User: The target is a bacterial GIY-YIG domain-containing protein.

Target sequence: MSWFVYIVECCDETLYCGITCDIARRLNEHNGTLSGGAKYTASRRPVRLVASAEVESRAEAARIEARIKKLPKRKKLNFIASLKQI

Starting minibinder: SDREALRRLVERVDRLQREMARNGPSAEVQGEALQALFDLRDVARKLGIPMSSRELYEAAVGFVKRIQAAAPGERERIAEEFAAALAARFLEQ

Structure prediction before any mutation:
């Protein structure tokens, strides 16, 4: 089972970072075509995927998510892009 | 050109929405349509045709909800309605 860290851009141009095993399903949850989204994104629909990275486990995804959440907005996308490049 | 890009994006959204009407709104096609709609908004802004977040939401999420609620025989008509609205908004100016 693959795990991903991802970043969506909300309609107000703010960013939301999360983890999932299925990015397409999670995006639909955020946008409300499936139940189970997040409060932050629900009030800022629609949202789009702007970055993602596959990681080795759920635990690694959670650690990386925590790091991304502490970064300023401009550094979040650069950090997740660096994960794709080994 | 930005005008040509706008036309291509409207046509891409149309194709994706008709695919969802025909085959059901799979998560993958929903994501593709959503990305195309955000790209459409960005190009339209460059051309002075602003697309509000409400219009974006209705074309992306509203469309899917209407397809999911509709009887199968009504889905193609819904897709035609949205295609006509996009063309009127972006291609007939």
């Amino acid at each position: 089972m693959s795990w991903f860290v991802y970043i969506v851009e909300c309609c107000d141009e703010t960013l939301y970072c999360g983890i999932t095993c299925d990015i397409a399903r999670r995006l639909n949850e955020h946008n409300g075509t499936l139940s189970g989204g997040a409060k932050y994104t629900a009030s800022r629909r629609p949202v789009r995927l702007v970055a993602s990275a596959e990681v080795e486990s759920r635990a690694e995804a959670a650690r990386i998510e925590a790091r991304i959440k502490k970064l300023p907005k401009r550094k979040k996308l650069n950090f997740i892009a660096s994960l794709k490049q080994i | 050109s930005d005008r040509e890009a706008l036309r291509r994006l409207v046509e891409r959204v149309d194709r994706l929405q008709r695919e969802m009407a025909r085959n059901g709104p799979s998560a993958e096609v929903q994501g593709e349509a959503l990305q195309a709609l955000f790209d459409l908004r960005d190009v339209a802004r460059k051309l002075g045709i602003p697309m509000s977040s409400r219009e974006l939401y209705e074309a992306a999420v509203g469309f899917v909800k209407r397809i999911q609620a509709a009887a199968p025989g009504e889905r193609e008509r819904i897709a035609e309605e949205f295609a006509a609205a996009l063309a009127a908004r972006f291609l007939e100016q």

All structures and binding changes here are computed rather than measured, reflecting how a model judges each variant's interface. What does M51E do to the starting binder?

Reply: M51E is computed to be unfavorable. Binder M51 sits in a loop with no steady hold on the target, and with glutamate there the binder cannot be placed reliably. The contacts do not explain the loss. The starting design remains the template.

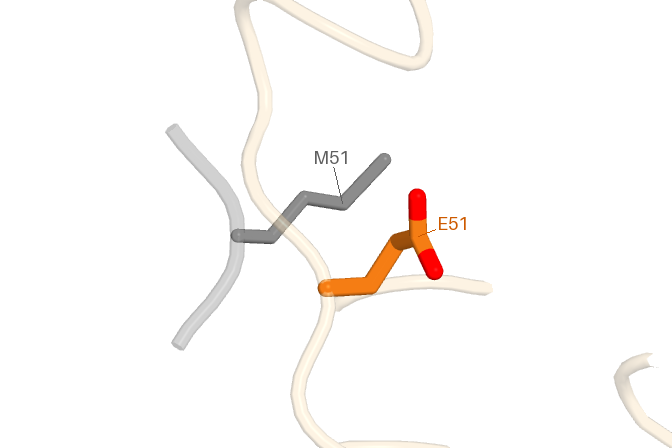
Binder mutation M51E is shown with the old side chain gray and the new one orange; target residues, blue in close-ups, are too distant to appear. Here and below, any dashes link polar atoms that lie close in one sampled model; the text counts only contacts that most of the models share.

User: What about L34I together with A60M?

Reply: The pair is a large predicted gain and becomes the template. In helix 2, binder L34 lies against target L27, whereas I34 meets target N31. Position 60, in helix 3, has no consistent target contact as either alanine or methionine.

The binder also shifts. Its A27 moves from target A24 to target L34, its R41 gains a salt bridge to target E9, its Q30 trades a hydrogen bond to target T33 for packing, and its S53 draws away from target C11. The branched isoleucine may seat the helix better, but neither mutation can be credited alone.

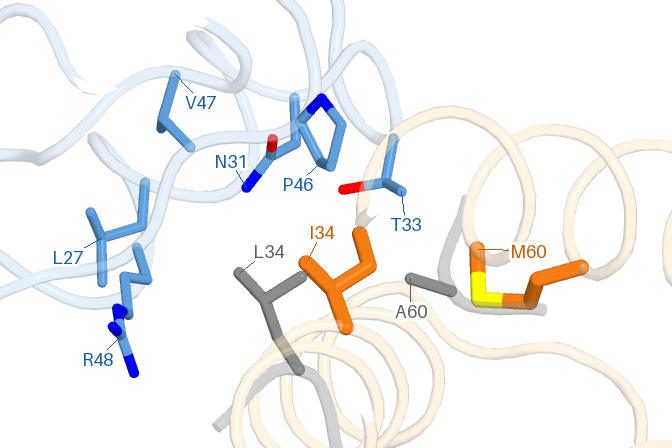
L34I and A60M are shown with target L27, N31, T33, P46, V47 and R48.

User: How does a variant with F38I and I49R fare?

Reply: It is a far poorer predicted binder, so the template stays. Binder F38, in helix 2, rests on target P46, V47 and R48, while binder I49 is a loop residue without a regular target partner. The variant yields no dependable complex. Losing the aromatic ring is a plausible cause, though this pair cannot separate that from the added charge.

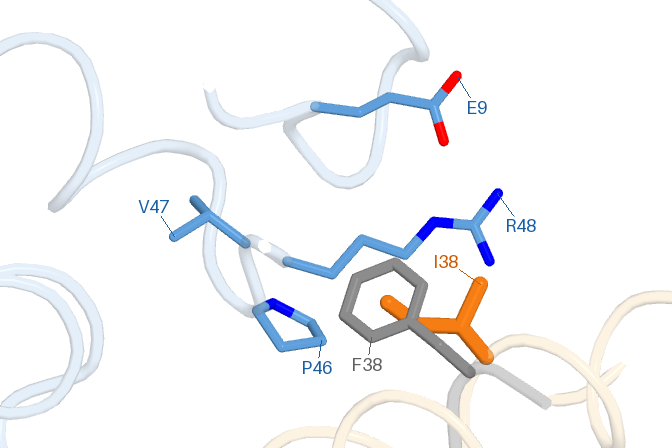
F38I is shown with target E9, P46, V47 and R48.

User: And F38I by itself?

Reply: Alone, it is expected to reduce affinity sharply, and it is dropped. The binding mode again becomes uncertain, so I49R is not needed for the damage. Isoleucine is hydrophobic too, but it probably lacks the reach and flat face with which phenylalanine covers target P46 through R48.

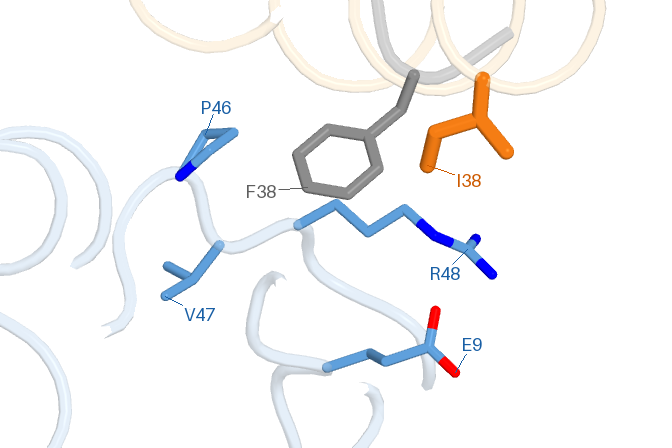
The single mutation F38I appears beside target E9, P46, V47 and R48.

User: What happens with S26A?

Reply: Predicted binding is essentially unchanged, and the template keeps serine. Neither side chain engages the target from this binder loop. Elsewhere, binder Q35 picks up a contact with target R48, without evident benefit.

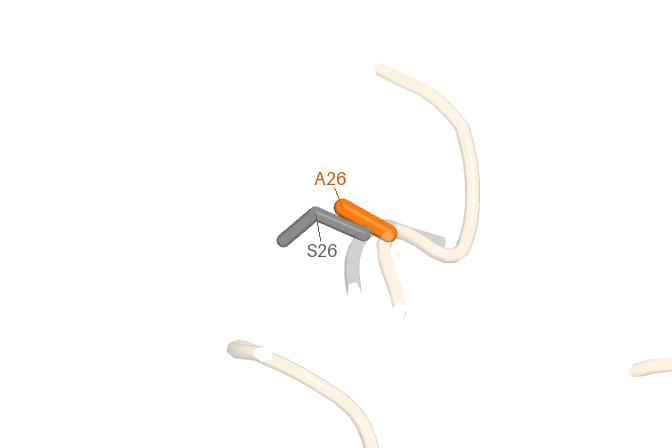
S26A is shown with no target residue near enough to draw.

User: What does R41Y do?

Reply: R41Y is expected to enhance affinity, and it joins the template. Binder R41, in helix 2, forms a salt bridge with target E9 but also sits near the positive target R48. Tyrosine gives up that bridge and only grazes target R48, and a bridge between binder R45 and target E13 goes too. Relief of like-charge repulsion may outweigh both losses.

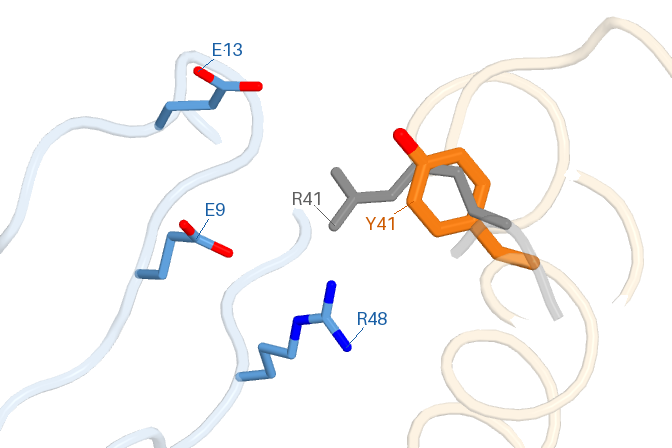
R41Y is shown with target E9, E13 and R48.

User: How about I34Y?

Reply: This is a large predicted loss, so I34 stays. The binder's isoleucine sits against target N31, while tyrosine contacts target T33 instead, and binder Y57 gains packing against target N31. The long ring may fit poorly where a compact side chain lets helix 2 sit close.

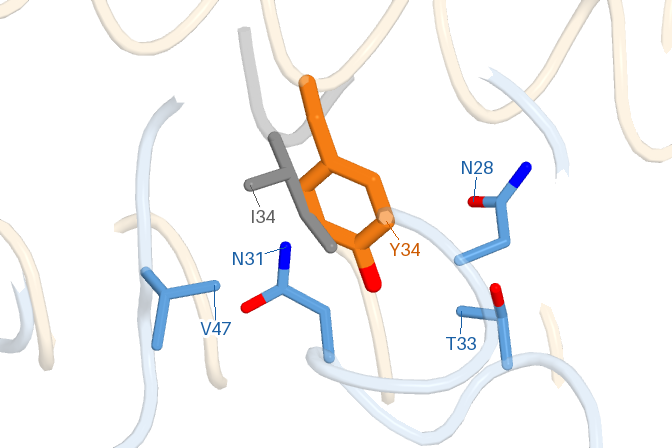
I34Y is shown with target N28, N31, T33 and V47.

User: What is the effect of Y57R?

Reply: The variant is a better predicted binder and becomes the template. Binder Y57, in helix 3, hydrogen-bonds to the backbone of target N31 and lies against target R45 and P46. Arginine instead donates a hydrogen bond to the backbone of target R45, a role that suits its long, flexible side chain.

The binder repositions as well. Its I34 reaches target P46, its Y41 hydrogen-bonds to target E13, and its R45 regains the salt bridge to that glutamate. Binder A27 leaves target L34, and binder R54 loses its bond to the backbone of target R45. The benefit may come from this new seating as much as from the arginine's own bond.

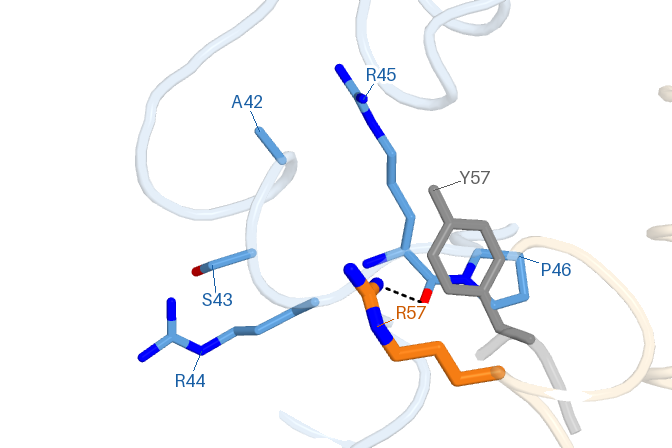
Y57R is shown with the old binder laid onto the new pose, beside target A42, S43, R44, R45 and P46.

User: What if I34Y is combined with R45A in the binder?

Reply: The combination is computed to be strongly unfavorable, and neither mutation is kept. In the template, binder I34 touches target N31 and P46, and binder R45, also in helix 2, pairs with target E13. The variant has no trustworthy bound arrangement. I34Y is harmful on the earlier template, so the cost of removing the salt bridge remains unclear.

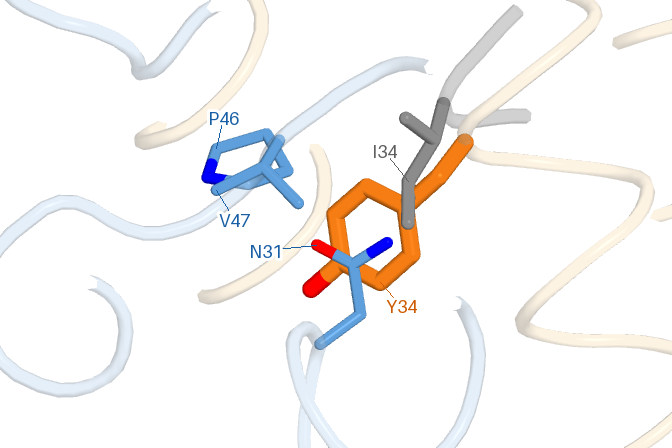
I34Y is shown with target N31, P46 and V47.

User: How does S53F compare with the template?

Reply: It is expected to reduce affinity greatly and is set aside. Binder S53, in helix 3, just brushes C11 and D12 in a target loop. Phenylalanine presses against both, but more contact need not mean a better fit. The ring may crowd the loop or shield the aspartate from water.

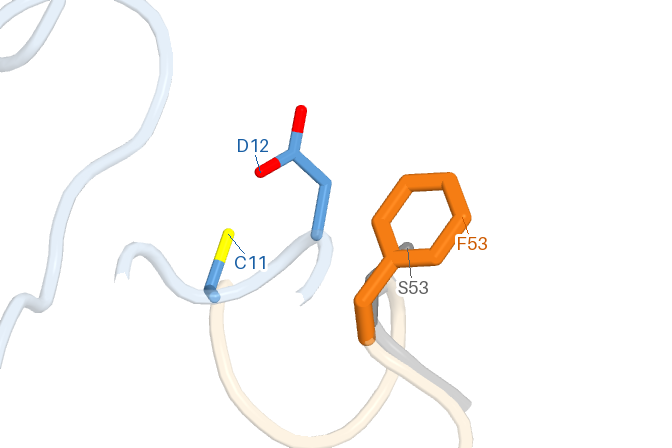
S53F is shown with target C11 and D12.

User: And F38I with S53L?

Reply: Together they give a large predicted loss, leaving the template as it is. The variant removes the ring over target P46, V47 and R48 and adds bulk beside target C11 and D12, and no convincing complex emerges. Given its earlier result, F38I could account for this, so little can be concluded about leucine.

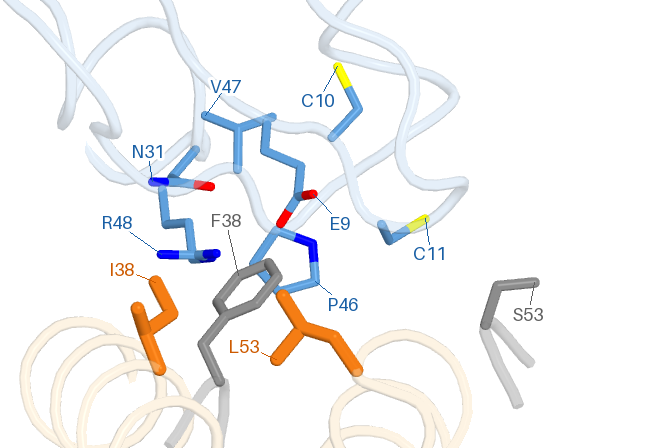
F38I and S53L are shown with target E9, C10, C11, N31, P46, V47 and R48.

User: What comes of S53D with R57K?

Reply: This variant is a much poorer predicted binder and is not carried forward. Its placement is too uncertain to assign new contacts. Aspartate would bring a negative charge near target D12, while lysine keeps the positive charge but might miss arginine's bond to the backbone of target R45. Either could contribute.

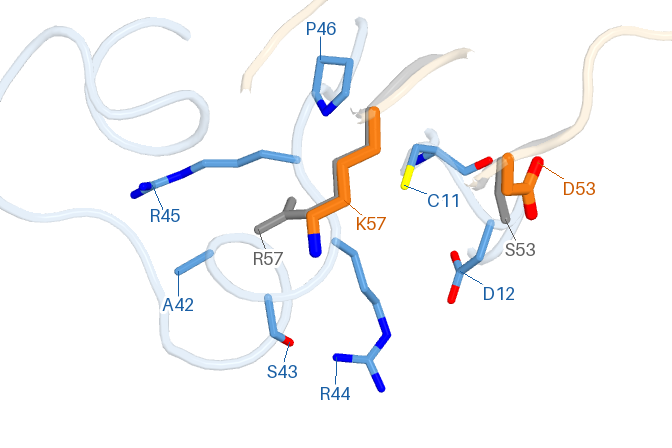
S53D and R57K are shown with the variant laid onto the template's pose, near target C11, D12 and A42 through P46.

User: What does F38L give?

Reply: F38L is computed to be highly unfavorable, so phenylalanine stays. Without the ring against target P46, V47 and R48, the binder finds no well-defined position. Leucine branches differently from isoleucine yet fares similarly, which suggests that this patch needs more than a hydrophobic side chain.

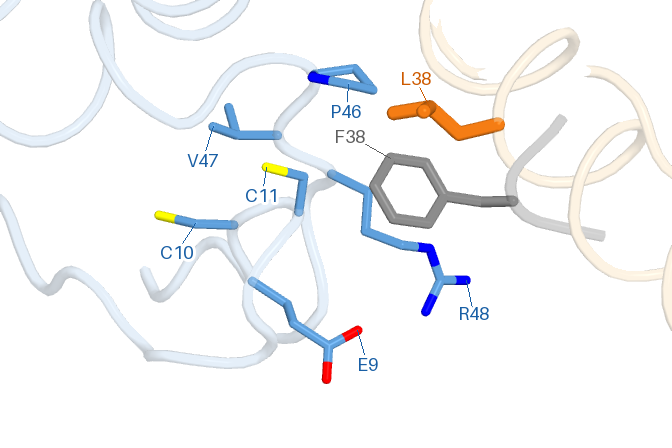
F38L is shown with target E9, C10, C11, P46, V47 and R48.

User: And F38Y?

Reply: Tyrosine brings a large predicted loss and is not adopted. It preserves the ring's contacts with target P46, V47 and R48 and adds hydrogen bonds to the backbone of target C10, C11 and P46, while binder R57 gains a contact with target C11. These contacts do not explain the result. One possibility is that burying the hydroxyl costs more than its bonds repay.

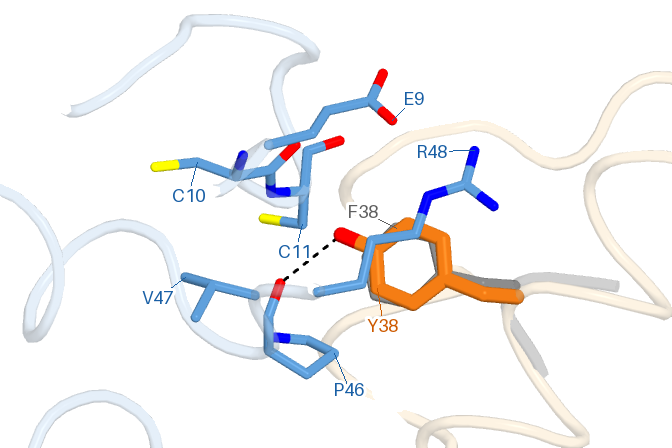
F38Y appears among target E9, C10, C11, P46, V47 and R48.

User: How does V61A fare?

Reply: Affinity is expected to fall steeply, and the template retains V61. This helix 3 valine leans on target R45, whereas alanine makes no lasting contact. Binder R57 also loses its hydrogen bond to the backbone of target R45 and settles against target C11. Valine may therefore both supply packing and help hold the nearby arginine in place.

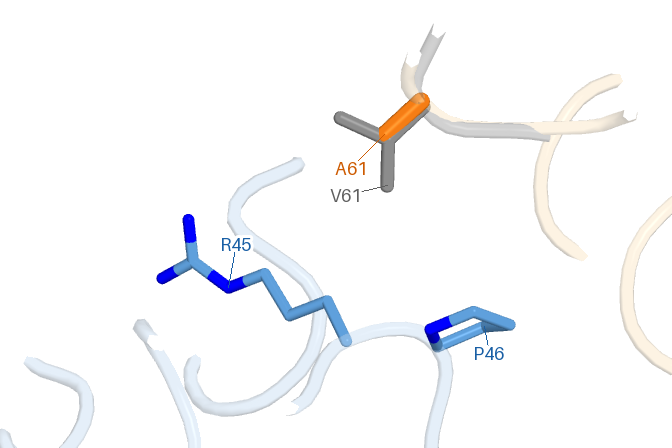
V61A is shown with target R45 and P46.

User: What about S53D alone?

Reply: It makes a far poorer predicted binder, so serine stays. The light touch of binder S53 on target C11 and D12 gives way to an unresolved binding mode. S53D is thus damaging without R57K. Repulsion from target D12 is plausible, and together with S53F the result suggests that this spot suits a small, uncharged residue.

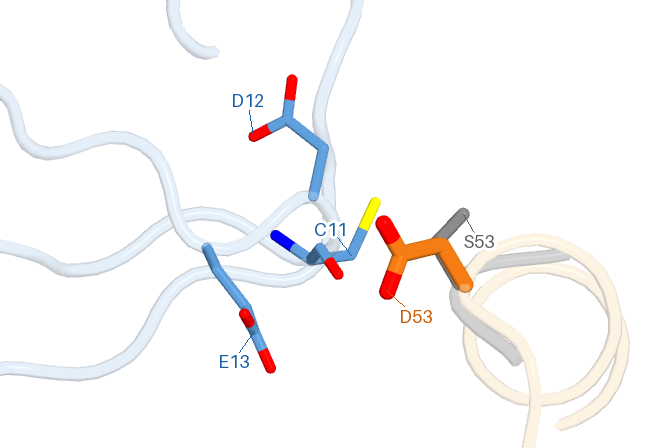
S53D is shown with the variant laid onto the template's pose, beside target C11, D12 and E13.

User: Which design is best overall, and what does this target want from a binder?

Reply: The best design carries L34I, R41Y, Y57R and A60M. It is a far better predicted binder than the start, with a confidently modelled interface.

Final sequence: SDREALRRLVERVDRLQREMARNGPSAEVQGEAIQALFDLYDVARKLGIPMSSRELREAMVGFVKRIQAAAPGERERIAEEFAAALAARFLEQ

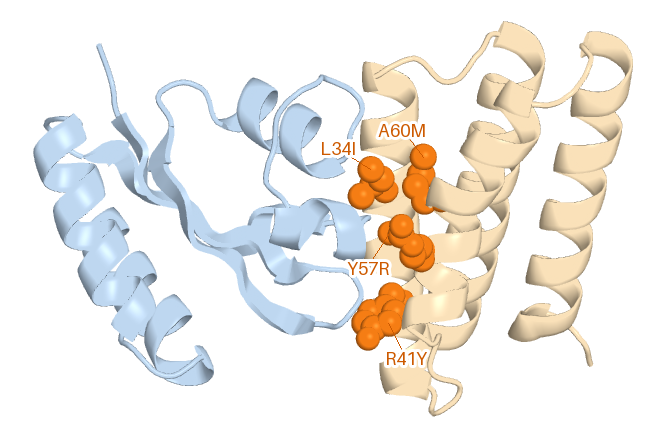
The whole final complex is shown with the target pale blue, the binder pale orange and the side chains that differ from the start as orange spheres.

The predictions favor two binder helices packed around target P46. Helix 2 supplies F38, which spans target P46, V47 and R48, and the compact I34, which meets target N31 and P46. From helix 3, L56 touches target C11 and P46, M60 now reaches target P46, and V61 rests on target R45. The evidence for choosing I34 and M60 over the original residues applies only to the pair.

Polar contacts surround this core. Binder R57 bonds to the backbone of target R45, binder Y41 and R45 engage target E13, and binder D42 pairs with target R48. Binder A27 and Q30 lie against target T33, though they, like D42 and L56, are untested by mutation.

The predictions favor keeping phenylalanine at binder position 38, a compact hydrophobic residue at 34, neutral tyrosine at 41, small serine at 53, arginine at 57 and valine at 61. They argue against isoleucine, leucine or tyrosine at 38, tyrosine at 34, phenylalanine or aspartate at 53, alanine at 61 and glutamate at loop position 51.